# Fitting a minibinder to RNA polymerase subunit sigma-70

Let's begin with the surface our binder covers. It belongs to RNA polymerase subunit sigma-70 from Megasphaera, and it is almost entirely helical, with arginines and lysines set around two tryptophans and some leucine.

Here is the target, possibly one domain of the protein: MTAKEFLNQIRRQEKLLRAVERERDQIRADMLNLKGAKLNERVTGTKQSDLSDAYIRLETYEERVNDEWDRLIGLREQGKKLIATVEDADQQTILYDRYINCMSWEEIAVGMHYSWRHTLRVHGAALQNLKDVI

And here is our starting minibinder, 77 residues long: MDKYEELAEIVVAMYFNGLIDKENAQKAIKKVKEGKKKNGTKELKELMEVLFKMLPDDDDGEEIKKEAIEILEELEK

Modelled complex:
Amino acid sequence: MTAKEFLNQIRRQEKLLRAVERERDQIRADMLNLKGAKLNERVTGTKQSDLSDAYIRLETYEERVNDEWDRLIGLREQGKKLIATVEDADQQTILYDRYINCMSWEEIAVGMHYSWRHTLRVHGAALQNLKDVI
Amino acid sequence: MDKYEELAEIVVAMYFNGLIDKENAQKAIKKVKEGKKKNGTKELKELMEVLFKMLPDDDDGEEIKKEAIEILEELEK
Repeated sequence: MTAKEFLNQIRRQEKLLRAVERERDQIRADMLNLKGAKLNERVTGTKQSDLSDAYIRLETYEERVNDEWDRLIGLREQGKKLIATVEDADQQTILYDRYINCMSWEEIAVGMHYSWRHTLRVHGAALQNLKDVI
Repeated sequence: MDKYEELAEIVVAMYFNGLIDKENAQKAIKKVKEGKKKNGTKELKELMEVLFKMLPDDDDGEEIKKEAIEILEELEK
């Protein structure tokens, strides 16, 4: 596995975590609406099985969120070790911002006071200085 | 820096990031130079669109396409 392939895996894992968190948040909102309707005794058509199903789904997704967080944390720890092998501070900063902080090229360029194009050139050089991941 | 040079720098950045091969990078640089000399953009735009199809379908590809398209639009003014 190349270093770039591994670093991109970190970005993909963060996107997956964000998606799973959004789904968990939707399930939580649905459950709160069911609880609110039951508490107000205005429930028409709301059933105890609907609320029980929502609790089961929420518990499943909370566990899923925790698992995806653990996976992301592990990938980031490996990524930080890989990035630390790059001696140049600007190259190391760009790698960190891109892959650990998951920033866009424009955000990185603004923060470093680089042009967008110079940011990509420095990133290309940084990739050449990375050691491959087994 | 003029817009032709900016586009050439994007092509070079694509190559150094491993997104296009050397042959396609050299072809694109040649077309940028020809376009600058003759103030022509049609063949350059067509070649850039071929290169865009080679870019990964991810954030890197989309961010690069956006910047290159903006430059091509400025050249057509």

Every structure and every effect on binding here comes from computation, not experiment. A script chooses substitutions in the binder, and each candidate is built on, and compared with, the best design so far, the incumbent. Residues belong to the binder unless I assign them to the target. At the outset, the binder has no reliably predicted position on the target.

## Methionine 1 to isoleucine, glutamate 63 to histidine

On the matter of methionine 1 to isoleucine with glutamate 63 to histidine, predicted binding is essentially unaffected. Position 1 lies in the terminal loop and position 63 in helix 4. Neither design docks convincingly, so we have no contacts to compare, and we keep the starting design.

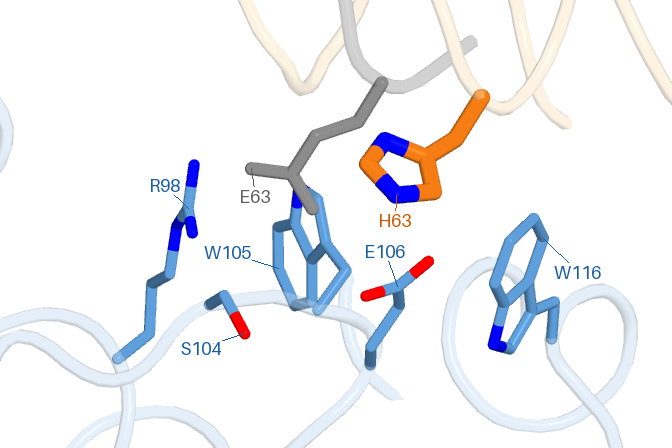
Glutamate 63 to histidine, with the old side chain gray, the new one orange, and target Arg98, Ser104, Trp105, Glu106 and Trp116 blue. Here and below, any dashes link polar atoms that lie close in one sampled model; the discussion ignores those that don't recur across predictions.

## Glutamate 6 to arginine, alanine 13 to tryptophan, glutamate 63 to glutamine

The predicted outcome of these three substitutions for engagement of the target is a loss. Helix 1 receives a reversed charge and a bulky ring, while helix 4 loses an acid. With no dependable placement, contacts cannot tell us which matters. The incumbent stays.

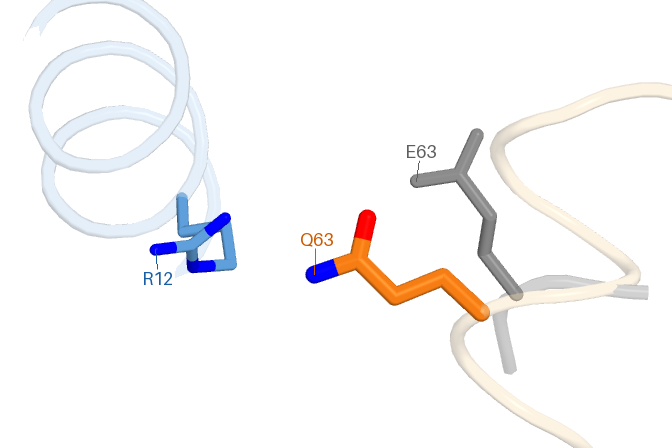
Glutamate 63 to glutamine with target Arg12, the old binder laid onto the new pose.

## Glutamate 6 to phenylalanine, glutamate 63 to arginine

The outcome of glutamate 6 to phenylalanine with glutamate 63 to arginine is a computed loss of binding. Two acids give way to a ring and a positive charge, but the binder's position remains too uncertain for an explanation. We keep neither.

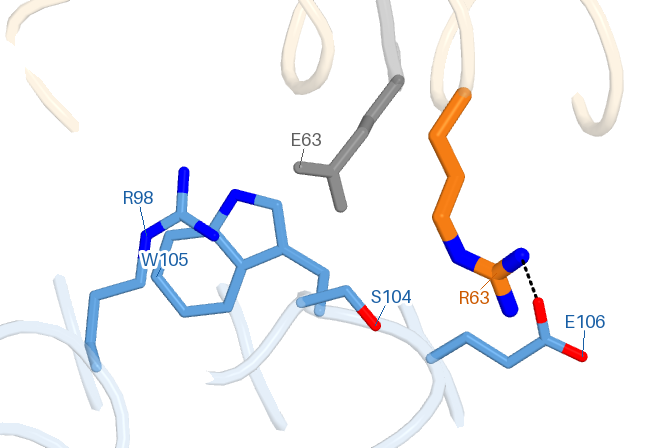
Glutamate 63 to arginine, with target Arg98, Ser104, Trp105 and Glu106.

## Glutamate 6 to glutamine, glutamate 67 to arginine

Take glutamate 6 to glutamine with glutamate 67 to arginine: predicted to bind more tightly than the incumbent. We now have a credible complex. Arg67, in helix 4, rests against the target's Trp116, while Gln6 makes no lasting contact. Arginine's flat, charged tip suits an aromatic ring, and shedding glutamate 6 might help too; we cannot separate them. Both go forward.

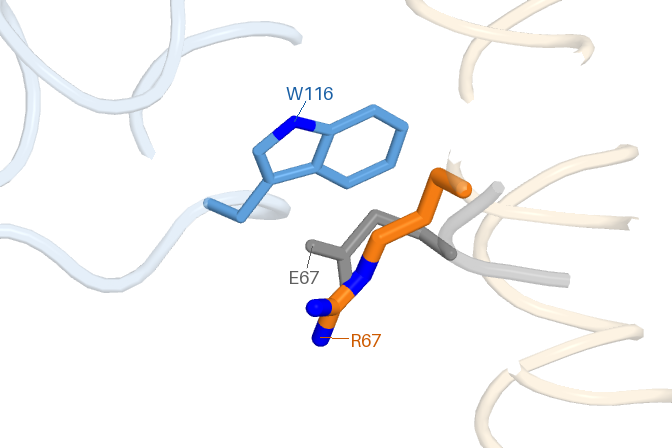
Glutamate 67 to arginine, with target Trp116.

## Glutamate 9 to proline, isoleucine 10 to leucine, arginine 67 to tyrosine

It seems that this trio, placed in the incumbent, is unfavorable to predicted binding. Beforehand, Glu9 forms a salt bridge with the target's Arg117, and Ile10 and Arg67 both touch its Trp116. Afterward, the docking becomes uncertain. Proline removes the charge and may distort helix 1, though the other substitutions could contribute. The incumbent stays.

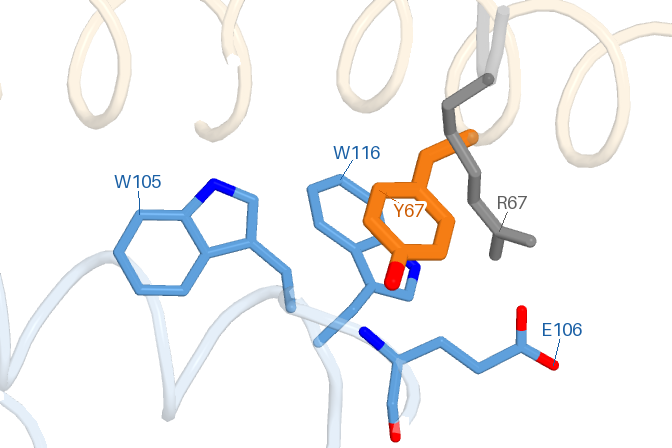
Arginine 67 to tyrosine, with target Trp105, Glu106 and Trp116.

## Glutamate 9 to tyrosine, glutamate 63 to alanine

The candidate with glutamate 9 to tyrosine and glutamate 63 to alanine is predicted to be a far worse binder than the incumbent. It gives up Glu9's salt bridge to target Arg117, and Glu63's to target Arg11 and Arg98. Losing charge pairs on both helices plausibly explains why no clear placement survives. We discard it.

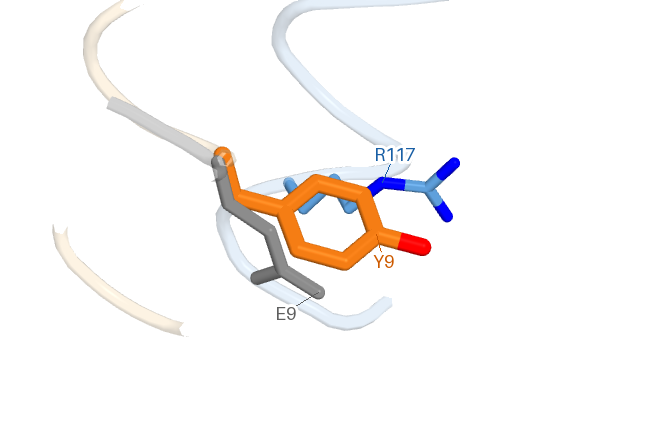
Glutamate 9 to tyrosine with target Arg117, the candidate laid onto the earlier pose.

## Glutamate 9 to aspartate, leucine 19 to tyrosine

As for glutamate 9 to aspartate with leucine 19 to tyrosine, modelled binding improves greatly. The shorter acid keeps the salt bridge to target Arg117, and loop residue 19 only grazes target Lys4, before and after. Elsewhere, Val12 now meets target Arg117, and Arg67 pairs with target Glu106. Those additions may help, but the substituted residues' own contacts don't explain so large a gain. This is our new incumbent.

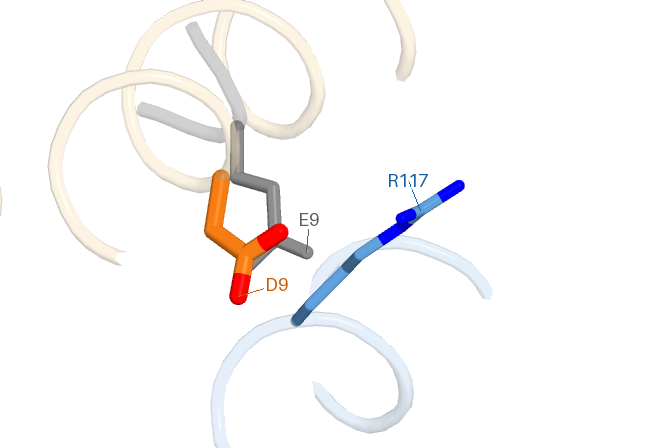
Glutamate 9 to aspartate, with target Arg117.

## Aspartate 9 to glutamate, isoleucine 10 to threonine, glutamate 63 to tyrosine

For engagement of the target, the computed outcome of these three is an improvement. The restored Glu9 still pairs with target Arg117, and Thr10 keeps the contact with target Trp116. Position 63 trades its salt bridges for broad packing across the target's Trp105, Glu106, Trp116 and Leu120.

A ring plausibly suits that largely nonpolar patch, but tyrosine isn't tested alone, and helix 1 contacts change too: Gln6 reaches target Arg117, while Val12 and Ala13 meet target Arg121. We carry all three forward.

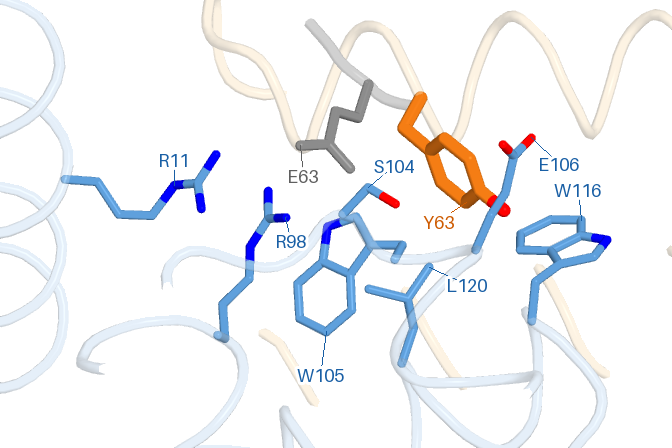
Glutamate 63 to tyrosine, with target Arg11, Arg98, Trp105, Glu106, Trp116 and Leu120.

## Glutamine 6 to serine, glutamate 9 to leucine

The outcome of glutamine 6 to serine with glutamate 9 to leucine is a large loss of predicted binding. Both original side chains lie against target Arg117. Serine is shorter and leucine cannot form a salt bridge, so that hold probably fails, and the binder no longer docks reliably. The incumbent stands.

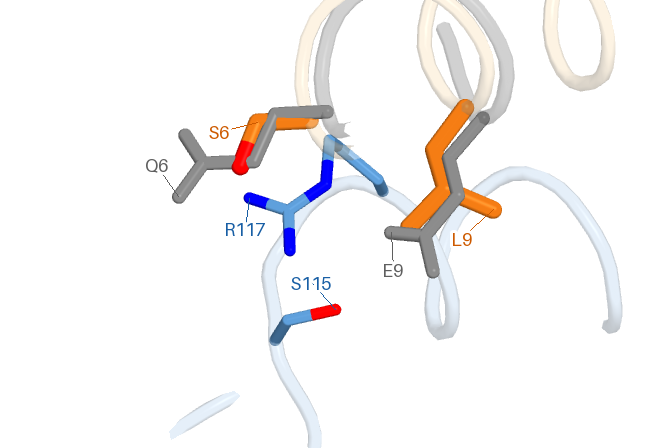
Glutamate 9 to leucine and glutamine 6 to serine, overlaid on the earlier pose, with target Ser115 and Arg117.

## Alanine 13 to isoleucine, phenylalanine 16 to leucine

Consider alanine 13 to isoleucine with phenylalanine 16 to leucine: probably indistinguishable from the incumbent in predicted binding. On helix 1, Ile13 adds target Arg117 to its contacts with target Leu120 and Arg121. Leu16 loses the ring's contacts with target Arg121 and Ala125, but still touches target Gly124. Added bulk at one site may offset lost bulk at the other. Neither is kept.

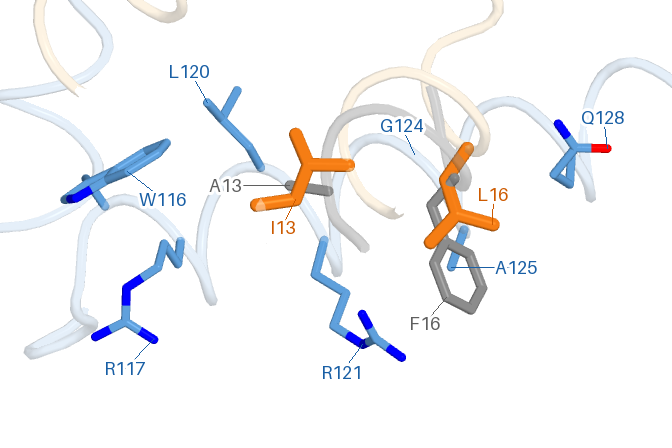
Phenylalanine 16 to leucine and alanine 13 to isoleucine, with target Arg117, Leu120, Arg121, Gly124 and Ala125.

## Isoleucine 64 to leucine, arginine 67 to lysine

It seems that isoleucine 64 to leucine with arginine 67 to lysine is unfavorable to modelled binding. Yet both helix 4 positions keep their target partners: Leu120 for position 64, and Glu106 and Trp116 for position 67. Elsewhere, Ala13 loses target Arg121, while Gln6 and Tyr63 gain hydrogen bonds. The contacts offer no clear explanation, and the incumbent stays.

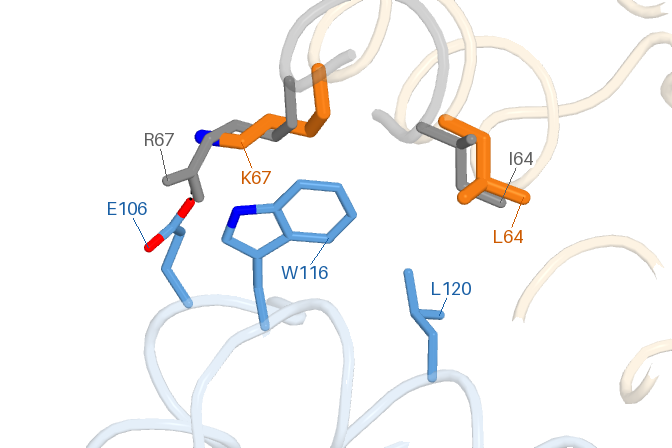
Arginine 67 to lysine and isoleucine 64 to leucine, with target Glu106, Trp116 and Leu120.

## Valine 12 to leucine, tyrosine 15 to serine

The candidate with valine 12 to leucine and tyrosine 15 to serine is expected to bind about as well as the incumbent. Leucine touches target Arg121 just as valine does, and position 15 has no persistent partner either way, which probably explains the tolerance. We keep the incumbent.

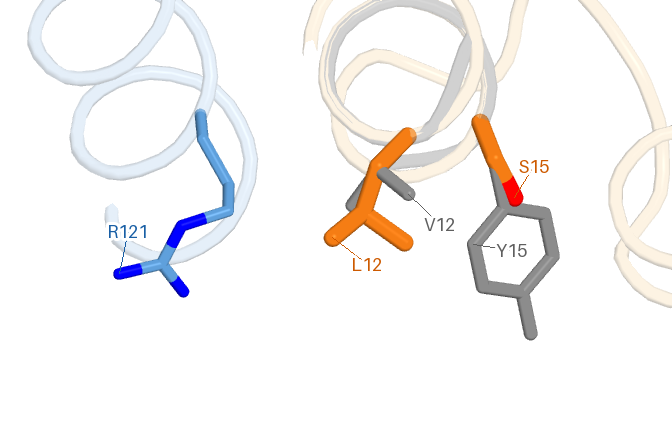
Valine 12 to leucine and tyrosine 15 to serine, with target Arg121.

## Isoleucine 64 to methionine, isoleucine 71 to phenylalanine

On the matter of these two helix 4 substitutions, predicted binding is about the same. Met64 reaches beyond the target's Leu120 to its Trp105, Trp116 and Thr119, and Phe71 leans on target Trp116, which isoleucine only brushes. But the binder shifts, and Val12 and Phe16 lose target Arg121. Gains and losses may cancel, and neither substitution goes forward.

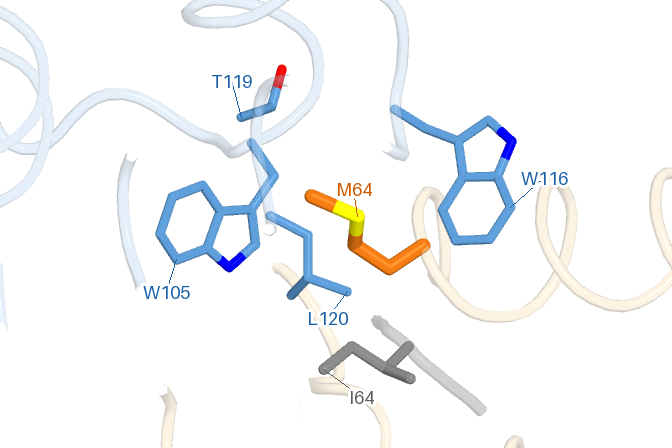
Isoleucine 64 to methionine, with target Trp105, Trp116, Thr119 and Leu120.

## Alanine 13 to glutamate, tyrosine 15 to aspartate

For engagement of the target, the predicted outcome of this pair is a large loss. Ala13 sits against target Leu120 and Arg121, and with the two new acids no trustworthy complex emerges. Since a candidate with Ile13 holds its own, burying a charge is a likelier problem than size, though Asp15 might also destabilize helix 1. We discard both.

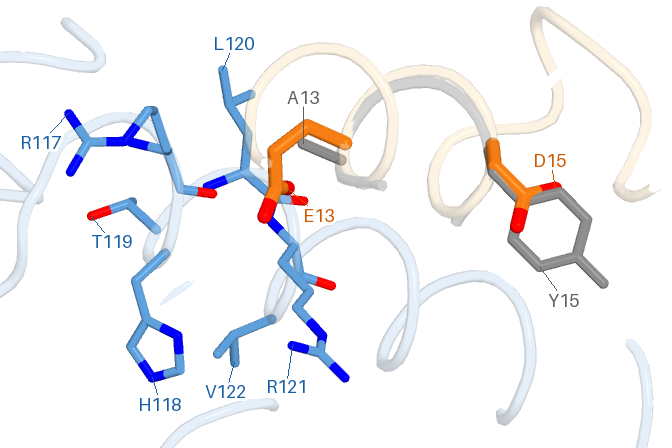
Alanine 13 to glutamate and tyrosine 15 to aspartate, overlaid on the earlier pose, with target Arg117 through Val122.

## Phenylalanine 16 to leucine, asparagine 17 to histidine

The outcome of phenylalanine 16 to leucine with asparagine 17 to histidine is a large computed loss of binding. Asn17 hydrogen-bonds to the target's His123 and to the backbone of its Leu120. Histidine keeps the first bond but loses the second, and Glu9's salt bridge moves from target Arg117 to target Arg121. Because Leu16 is tolerated alongside Ile13, suspicion falls on histidine, although it isn't tested alone. The incumbent stays.

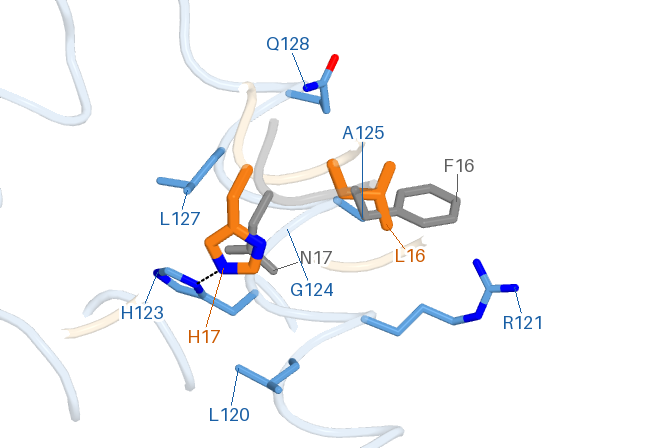
Asparagine 17 to histidine and phenylalanine 16 to leucine, with target Leu120, Arg121, His123, Gly124, Leu127 and Gln128.

## Glutamine 6 to methionine, isoleucine 64 to arginine

Take glutamine 6 to methionine with isoleucine 64 to arginine: predicted to bind far more loosely than the incumbent. Gln6 touches target Arg117 and Ile64 touches target Leu120, but the candidate cannot be placed with any certainty. Leucine and methionine at position 64 both preserve docking, so a charge against that nonpolar patch is a plausible cause, though Met6 may contribute. Neither is kept.

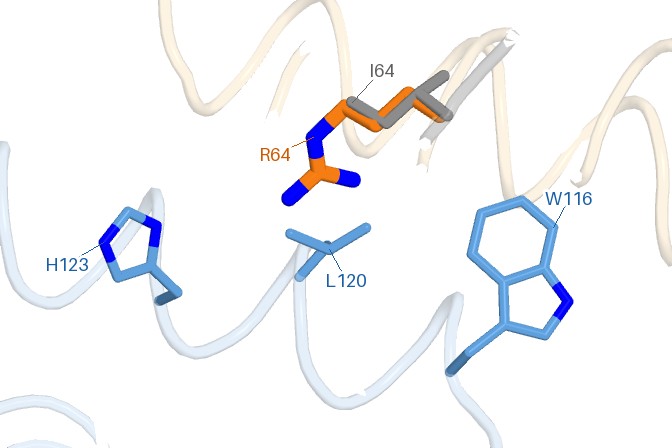
Isoleucine 64 to arginine, overlaid on the earlier pose, with target Trp116, Leu120 and His123.

## The resulting design and what the target asks for

The best design overall is the candidate that introduces Thr10 and Tyr63, and it is predicted to bind far better than the start. It also carries Gln6, Tyr19 and Arg67, with position 9 back at glutamate.

Here is its sequence: MDKYEQLAETVVAMYFNGYIDKENAQKAIKKVKEGKKKNGTKELKELMEVLFKMLPDDDDGEYIKKRAIEILEELEK

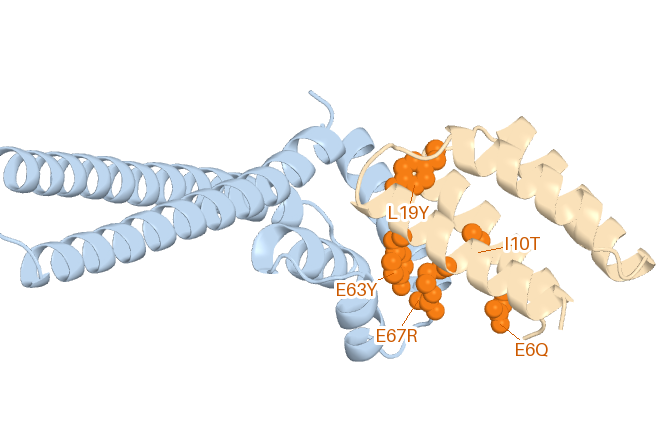
The whole final complex, with the target pale blue, the binder pale orange, and side chains that differ from the start as orange spheres.

So what do the predictions favor? On helix 1, they favor an acid at position 9 facing target Arg117, with Gln6 alongside and threonine or isoleucine at 10 against target Trp116. Nonpolar side chains at 12, 13 and 16 cover the target helix around its Arg121, and Asn17 supplies a compact amide that bonds to the target's backbone.

On helix 4, they favor Tyr63 across the target's two tryptophans, a nonpolar residue such as isoleucine at 64 against target Leu120, and Arg67 meeting target Glu106 and Trp116. Around these, Asp59 pairs with target Arg11 and Lys15, Asp60 pairs with target Lys4 and Arg98, and Tyr19 in the loop hydrogen-bonds to target Lys4, though the two aspartates are never varied.

Because substitutions always arrive together, the cautions are inferences. The predictions argue against removing the acid at 9, putting a charge at 13 or 64, or replacing Asn17 with histidine. Even the mild pairing of Leu64 with Lys67 is disfavored.